Researcher: How does an antibody grip a site made largely of loop backbone and acidic side chains, groups that water already satisfies? That is the problem on this putative pterin-4-alpha-carbinolamine dehydratase from Rhodospirillales.

The target is: MAKLDTSTIEAALADLPGWTLAEDGLSIARSYKFRDFNAAFGFMGRVALMAEKMDHHPEWFNVYNKVDVTLTTHSDGGVTQKDIDLARFIEAIKS

The starting antibody Fv is: VH: QVQLVQSGGGLVKPGGSLRLSCAASGFTINKFRTSWIRQAPGKGLEWVSDIQASDGKTEYADFVKGRLTISRDNVKNSMYLHMNSLRVEDTAVYYCARRNSPFDVWGQGTLVTVSA VL: EIVMTQSPGTLSLSPGETATLSCRASQMINEDYVAWYQQRRGQAPRLLIYGGDIHATDTPDRFRGSGSGTDFILTISRLEPEDFAVYYCQYYYKSDYTFGQGTKLEIK

Co-folded model of the target and the binder:
Amino acid sequence: MAKLDTSTIEAALADLPGWTLAEDGLSIARSYKFRDFNAAFGFMGRVALMAEKMDHHPEWFNVYNKVDVTLTTHSDGGVTQKDIDLARFIEAIKS
Amino acid sequence: QVQLVQSGGGLVKPGGSLRLSCAASGFTINKFRTSWIRQAPGKGLEWVSDIQASDGKTEYADFVKGRLTISRDNVKNSMYLHMNSLRVEDTAVYYCARRNSPFDVWGQGTLVTVSA
Amino acid sequence: EIVMTQSPGTLSLSPGETATLSCRASQMINEDYVAWYQQRRGQAPRLLIYGGDIHATDTPDRFRGSGSGTDFILTISRLEPEDFAVYYCQYYYKSDYTFGQGTKLEIK
Repeated sequence: MAKLDTSTIEAALADLPGWTLAEDGLSIARSYKFRDFNAAFGFMGRVALMAEKMDHHPEWFNVYNKVDVTLTTHSDGGVTQKDIDLARFIEAIKS
Repeated sequence: QVQLVQSGGGLVKPGGSLRLSCAASGFTINKFRTSWIRQAPGKGLEWVSDIQASDGKTEYADFVKGRLTISRDNVKNSMYLHMNSLRVEDTAVYYCARRNSPFDVWGQGTLVTVSA
Repeated sequence: EIVMTQSPGTLSLSPGETATLSCRASQMINEDYVAWYQQRRGQAPRLLIYGGDIHATDTPDRFRGSGSGTDFILTISRLEPEDFAVYYCQYYYKSDYTFGQGTKLEIK
């Protein structure tokens, strides 16, 4: 899995409307807000199961009903197809 | 801090030319699509042109195609709008803006006045 | 092509009140591609909300986006003096850069 060029990342993000590219171009991120902690934690649980299946895990932060998700591939030093794929699964999980 | 700083506007007669400048700091300009957006006095926002992140492909609105040219200098971390054959209806404040999902960073705006 | 129509053109309110600003798309769109911008007098626009209801950097919690289909709403609770400005909605799917014509929120 190789680091994606910027045009490929840009094209992928066009279909991921809440996702942004970091200032250094090396990660993508989105914030989610839920009704309560139960919904936020349930969301994180579903994402965690998928992340384990993919062997690709997010960096994330949760306070009550808010979940901040950042995706990058540390071994490749940037955004790879694994990051894009996980972002798409995360979007499919949220309802 | 992430910002876009503009310069280069002014008063010009119809048929004249100007170059607008937009310098990025806090991010690398060629990692994002960047655009020019204008606002005529008392009017709304109107997209003018953009330049793609990696390969530098350009797009232009129909009303300005052929008269305006967008370019980018990656060494100076800057974007430019080269304006030729200006018309009175081109009078507006011109903004440069970075696209990261929607337009998340805007320059302060540069006034271009085209008047006889 | 998509047209975004904002209403009302001007809304006159007092600090502390709640403003409701409407944006109507000419056809059904995905609300995740709706953004809202604030433009104070003499300043550049700034992004407030994108992805429907995701807050941009430094957007106060009193700003909320909502809506679906063709009807989208920016709600500003507990208006502060600095909130009296012009607000633009935008549809930003792929290469579409469609702005609404703006709603001016002015102090009564």

Modeller: It has to replace that water with well-placed partners. The structures and every shift in binding here are computed, not measured. Numbering runs sequentially along each chain, and each round builds on the best design so far.

Researcher: What comes of heavy-chain serine 54 to aspartate in CDR-H2, with serine 101 to asparagine in CDR-H3?

Modeller: The pair is predicted to be very helpful, and both are kept. Ser54 only grazes the target, whereas Asp54 hydrogen-bonds to the backbone of target Thr6 and Ser7. They begin a helix, where exposed NH groups plausibly welcome a carboxylate despite target Asp5 nearby. Asn101, whose amide both donates and accepts, trades serine's bond to the target's Pro17 backbone for backbone bonds to Leu16 and Trp19. Either change could drive the gain.

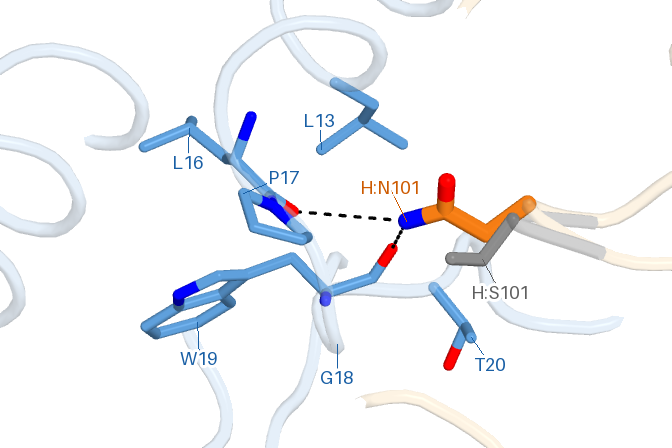
Heavy-chain serine 101 (gray) to asparagine (orange), with target residues including Leu16, Pro17 and Trp19 in blue. Only one of the repeated predictions is pictured each time, with dashes for its possible hydrogen bonds; only those that persist from model to model count as bonds in the text.

Researcher: And heavy-chain aspartate 54 to leucine, with light-chain tyrosine 93 to glycine in CDR-L3?

Modeller: That is predicted to be very harmful. No reliable pose emerges, so I can only infer that leucine forfeits aspartate's hydrogen bonds. Tyr93 merely brushes target Ala14 and Asp15, though glycine might loosen its loop.

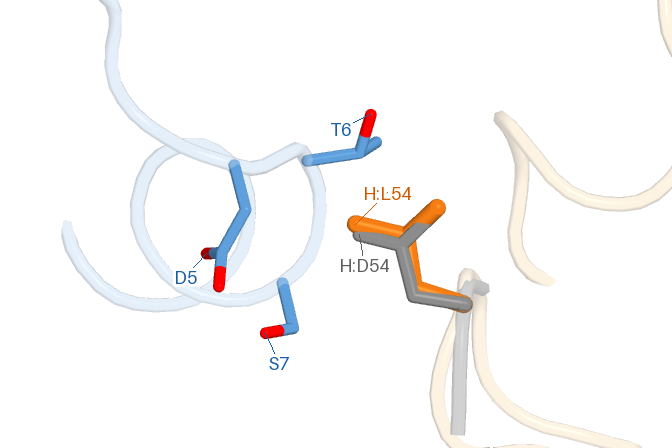
Heavy-chain aspartate 54 to leucine, overlaid on the earlier pose beside target Asp5, Thr6 and Ser7.

Researcher: What about heavy-chain lysine 31 to arginine in CDR-H1, with light-chain framework tyrosine 50 to arginine?

Modeller: These are predicted to be helpful and carry forward. Lys31 hardly reaches the target, but Arg31 lies against target Leu21, Asp24 and Gly25 and bonds to the backbone of Glu23 and Asp24, as suits a group rich in donors. Light-chain Arg50 covers target Gly18 and Thr20 as tyrosine does. Heavy-chain Asp54 loses hydrogen bonding, so the shared gain involves a trade.

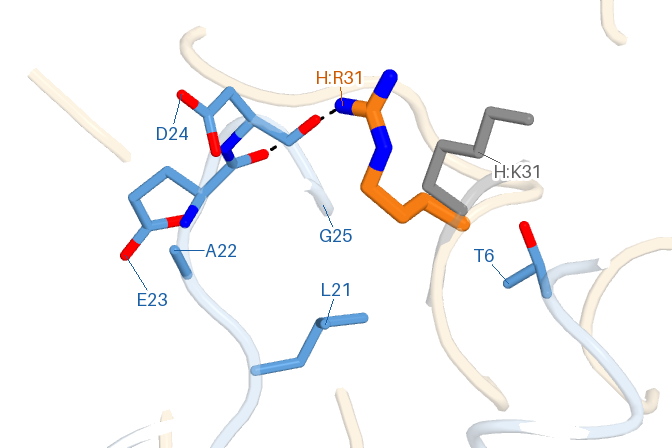
Heavy-chain lysine 31 to arginine, with target Leu21 through Gly25.

Researcher: Heavy-chain asparagine 30 to valine and phenylalanine 32 to threonine, both in CDR-H1?

Modeller: They are predicted to be strongly harmful. Position 30 has little contact either way. Phe32 rests on target Leu21, and the smaller threonine gives up that hydrophobic contact while neighbouring Arg31 loses part of its hold.

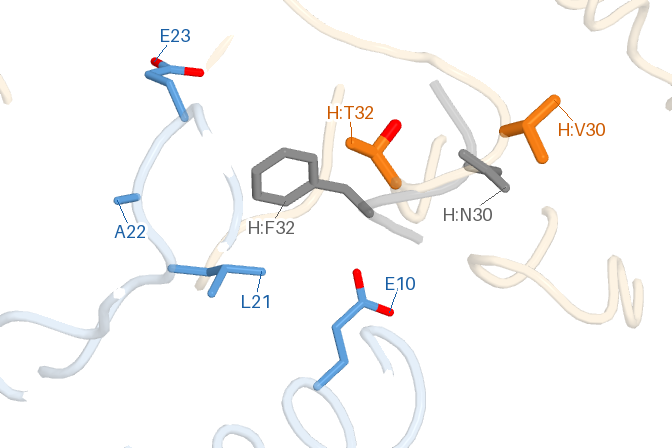
Heavy-chain asparagine 30 to valine and phenylalanine 32 to threonine, near target Glu10 and Leu21.

Researcher: Suppose we take heavy-chain aspartate 54 to asparagine and asparagine 101 to threonine.

Modeller: The prediction is very harmful, with no dependable pose. In the best design so far, Asn101 bonds to the backbone of target Leu13, Leu16 and Trp19, which threonine probably cannot span. Position 54, against target Thr6, also loses its charge.

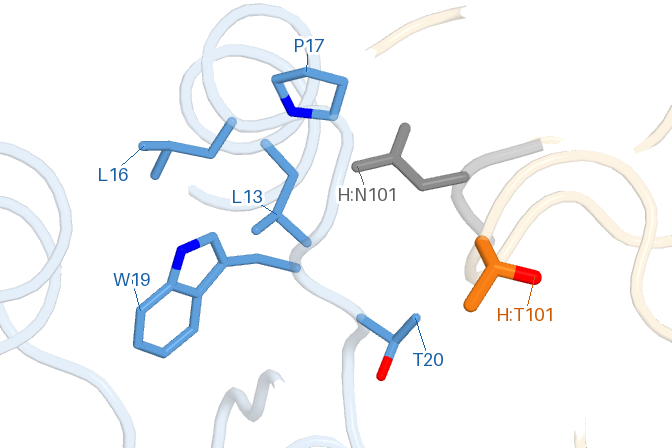
Heavy-chain asparagine 101 to threonine, overlaid on the earlier pose near target Leu13, Leu16 and Trp19.

Researcher: How about heavy-chain phenylalanine 32 to glutamine with aspartate 54 to arginine?

Modeller: This round is predicted to be harmful. Gln32 still meets target Leu21, but Arg54 only skims Thr6, and a positive charge probably suits the helix start poorly. Light-chain packing against target Gly18 also goes.

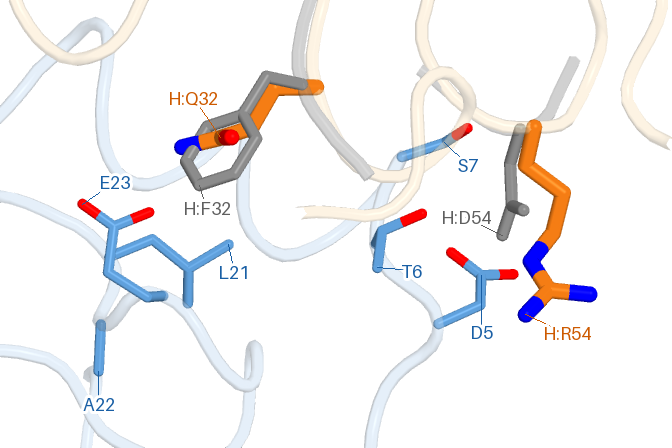
Heavy-chain phenylalanine 32 to glutamine and aspartate 54 to arginine, with target Thr6, Ser7 and Leu21.

Researcher: And heavy-chain alanine 53 to glycine in CDR-H2, with light-chain aspartate 96 to serine in CDR-L3?

Modeller: Together they are predicted to be helpful, and both stay. Gly53 gives up alanine's backbone bond to target Glu10, but heavy-chain Gln52 now bonds to Glu10, and Asp54 to target Thr6. Removing the methyl may let the loop settle. Position 96 has no lasting contact in either form, though shedding negative charge could help against an acidic site.

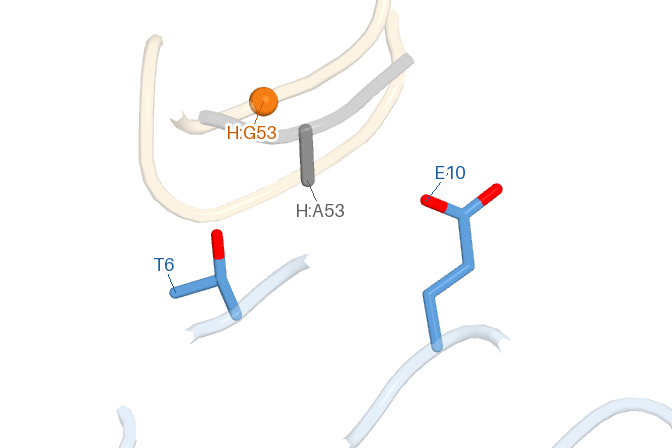
Heavy-chain alanine 53 to glycine, beside target Thr6 and Glu10.

Researcher: What follows from heavy-chain phenylalanine 32 to valine and glycine 53 to glutamine?

Modeller: A very harmful result is predicted, without a trustworthy pose. Valine may fall short of target Leu21, and glutamine may crowd the spot where glycine grazes target Thr6.

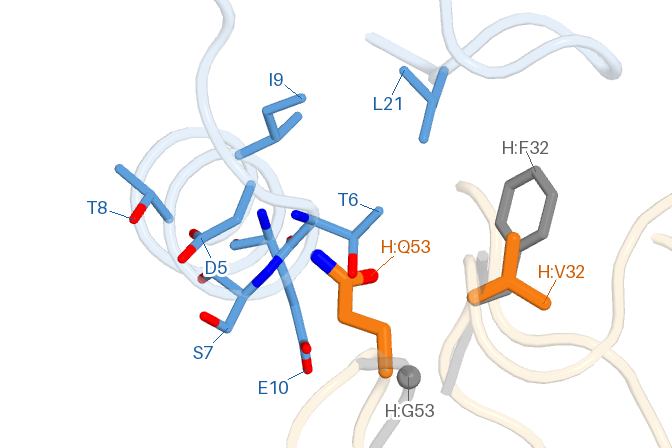
Heavy-chain phenylalanine 32 to valine and glycine 53 to glutamine, overlaid on the earlier pose near target Thr6, Glu10 and Leu21.

Researcher: Heavy-chain arginine 33 to phenylalanine in CDR-H1, with asparagine 101 to methionine?

Modeller: That combination is predicted to be severely harmful. Phe33 touches target Thr6, Ser7 and Glu10 but loses arginine's salt bridge to Glu10. Met101 lies against target Glu10 and Leu13 without asparagine's backbone bonds. Added packing apparently cannot repay the lost polar pairing.

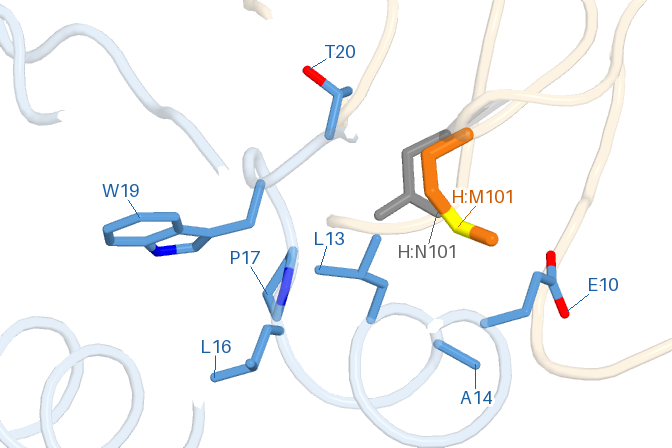
Heavy-chain asparagine 101 to methionine, with target Glu10, Leu13, Leu16 and Trp19.

Researcher: What of heavy-chain phenylalanine 32 to asparagine, with light-chain aspartate 32 to lysine in CDR-L1?

Modeller: It is predicted to be very harmful, and the pose is uncertain. Losing the ring against target Leu21 is a plausible cause. Light-chain Asp32 scarcely meets target Pro17, but reversing its charge could matter too.

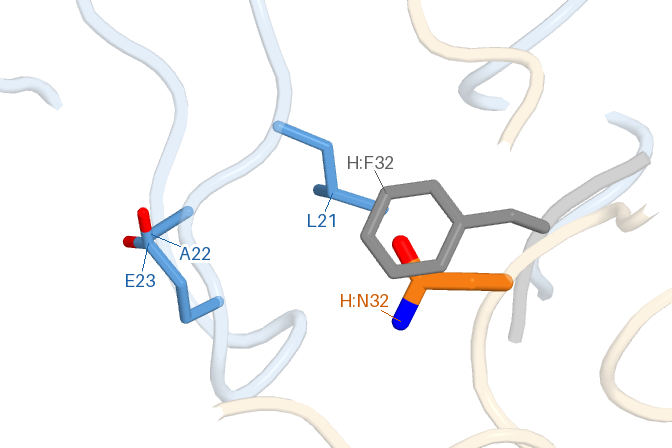
Heavy-chain phenylalanine 32 to asparagine, near target Leu21, Ala22 and Glu23.

Researcher: And heavy-chain glycine 53 to histidine, with light-chain isoleucine 54 to tyrosine in CDR-L2?

Modeller: These are predicted to be highly harmful. His53 gains packing on the target helix and a bond to its Glu10, but heavy-chain Arg33, Gln52 and Asp54 all lose contacts, suggesting displacement. Light-chain Tyr54 abandons isoleucine's seat on target Gly18 and Arg30.

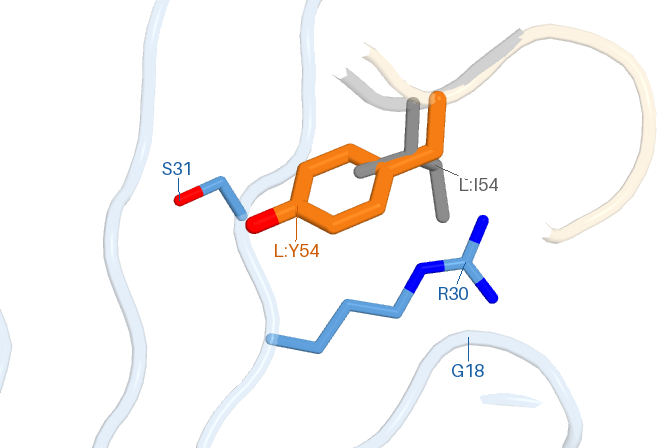
Light-chain isoleucine 54 to tyrosine, with target Gly18, Arg30 and Ser31.

Researcher: How do heavy-chain phenylalanine 32 to tyrosine and glycine 53 to tyrosine fare?

Modeller: The pair is predicted to be very harmful. Tyr32 stays on target Leu21 and adds backbone bonds to it and Ala22, while Tyr53 covers target Thr6, Ser7 and Glu10. Yet heavy-chain Asp54 loses a bond to Thr6, and Arg33 its packing on Glu10. Bulk at 53 may be responsible, but Tyr32 is not cleared.

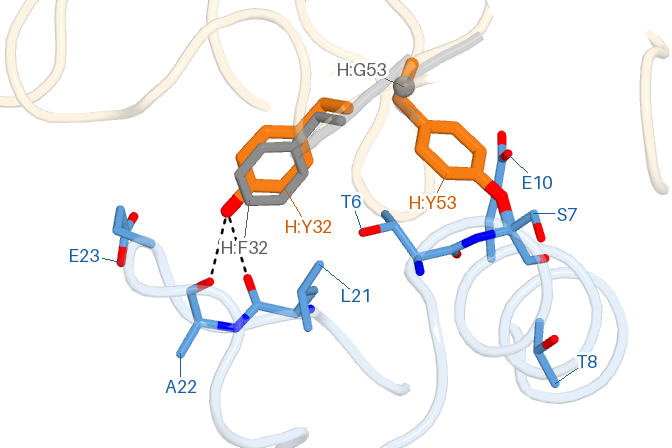
Heavy-chain phenylalanine 32 to tyrosine and glycine 53 to tyrosine, near target Thr6, Glu10, Leu21 and Ala22.

Researcher: Heavy-chain aspartate 54 to lysine, with light-chain isoleucine 54 to leucine?

Modeller: That is predicted to be harmful. Leucine preserves the contacts with target Gly18 and Arg30. Lysine loses aspartate's hydrogen bonds to target Thr6 and Ser7, the likelier cost, even though repulsion from target Asp5 disappears.

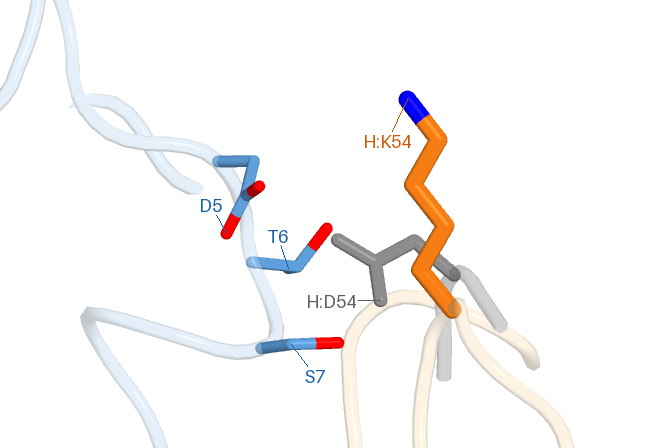
Heavy-chain aspartate 54 to lysine, beside target Asp5, Thr6 and Ser7.

Researcher: What about heavy-chain phenylalanine 27 to asparagine in CDR-H1 and arginine 98 to aspartate in CDR-H3?

Modeller: They are predicted to be strongly harmful, leaving no convincing pose. Arg98 forms a salt bridge with target Glu23, which aspartate would presumably repel. Phe27 only brushes Glu23 but may support its own loop.

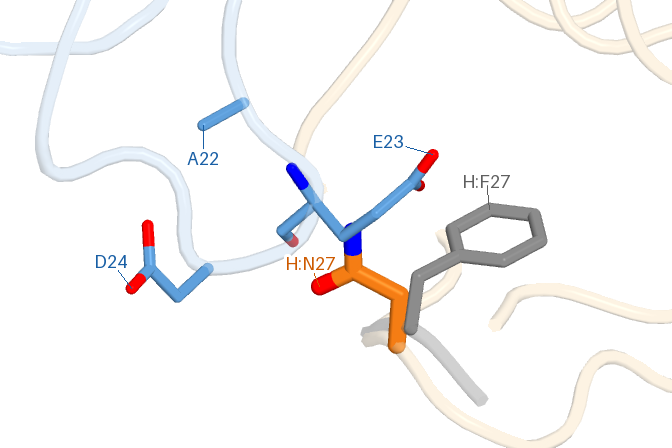
Heavy-chain phenylalanine 27 to asparagine, overlaid on the earlier pose near target Ala22, Glu23 and Asp24.

Researcher: And heavy-chain glycine 53 to tyrosine, with light-chain tyrosine 92 to methionine in CDR-L3?

Modeller: This is predicted to be very harmful, with no reliable structure to inspect. Tyr92 rests on target Pro17 and bonds to its backbone, a bond methionine cannot supply. Tyr53 may also crowd the helix.

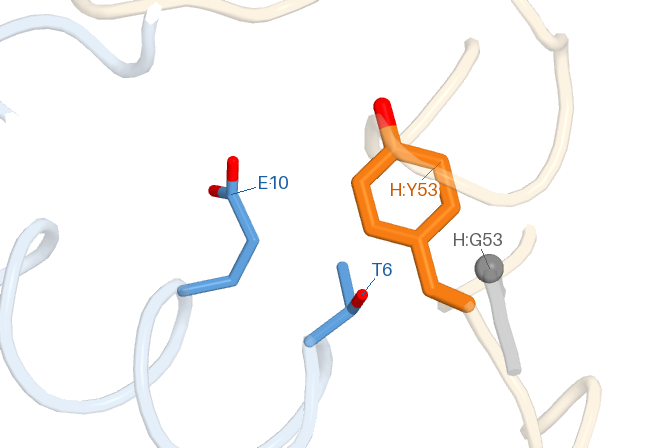
Heavy-chain glycine 53 to tyrosine, with target Thr6 and Glu10.

Researcher: Which design comes out best?

Modeller: The one from round seven, with a confidently modelled interface and far better predicted binding than the start. It carries heavy-chain Arg31, Gly53, Asp54 and Asn101, and light-chain Arg50 and Ser96.

Its sequence is: VH: QVQLVQSGGGLVKPGGSLRLSCAASGFTINRFRTSWIRQAPGKGLEWVSDIQGDDGKTEYADFVKGRLTISRDNVKNSMYLHMNSLRVEDTAVYYCARRNNPFDVWGQGTLVTVSA VL: EIVMTQSPGTLSLSPGETATLSCRASQMINEDYVAWYQQRRGQAPRLLIRGGDIHATDTPDRFRGSGSGTDFILTISRLEPEDFAVYYCQYYYKSSYTFGQGTKLEIK

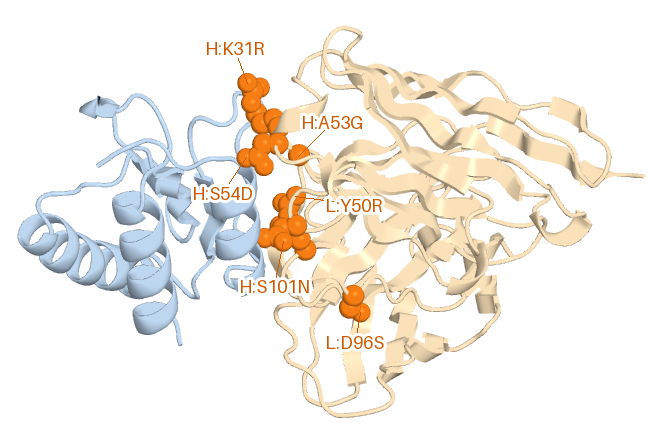
The final complex, with the target pale blue, the binder pale orange and side chains differing from the start as orange spheres.

Researcher: So what does this target want?

Modeller: The predictions favor partners for its exposed backbone: heavy-chain Asp54 at the helix start, Asn101 along target Leu13, Leu16 and Trp19, and heavy-chain Arg31 at target Glu23 and Asp24. They also favor heavy-chain Arg33 and Arg98 opposite target Glu10 and Glu23, and heavy-chain Phe32 on target Leu21. Light-chain Tyr92 and Ile54 supply packing around target Pro17 and Gly18.

They disfavor bulk at heavy-chain 53, positive charge at heavy-chain 54, and hydrophobic replacements for paired polar groups. Because the changes come in pairs, each single-position preference remains an inference.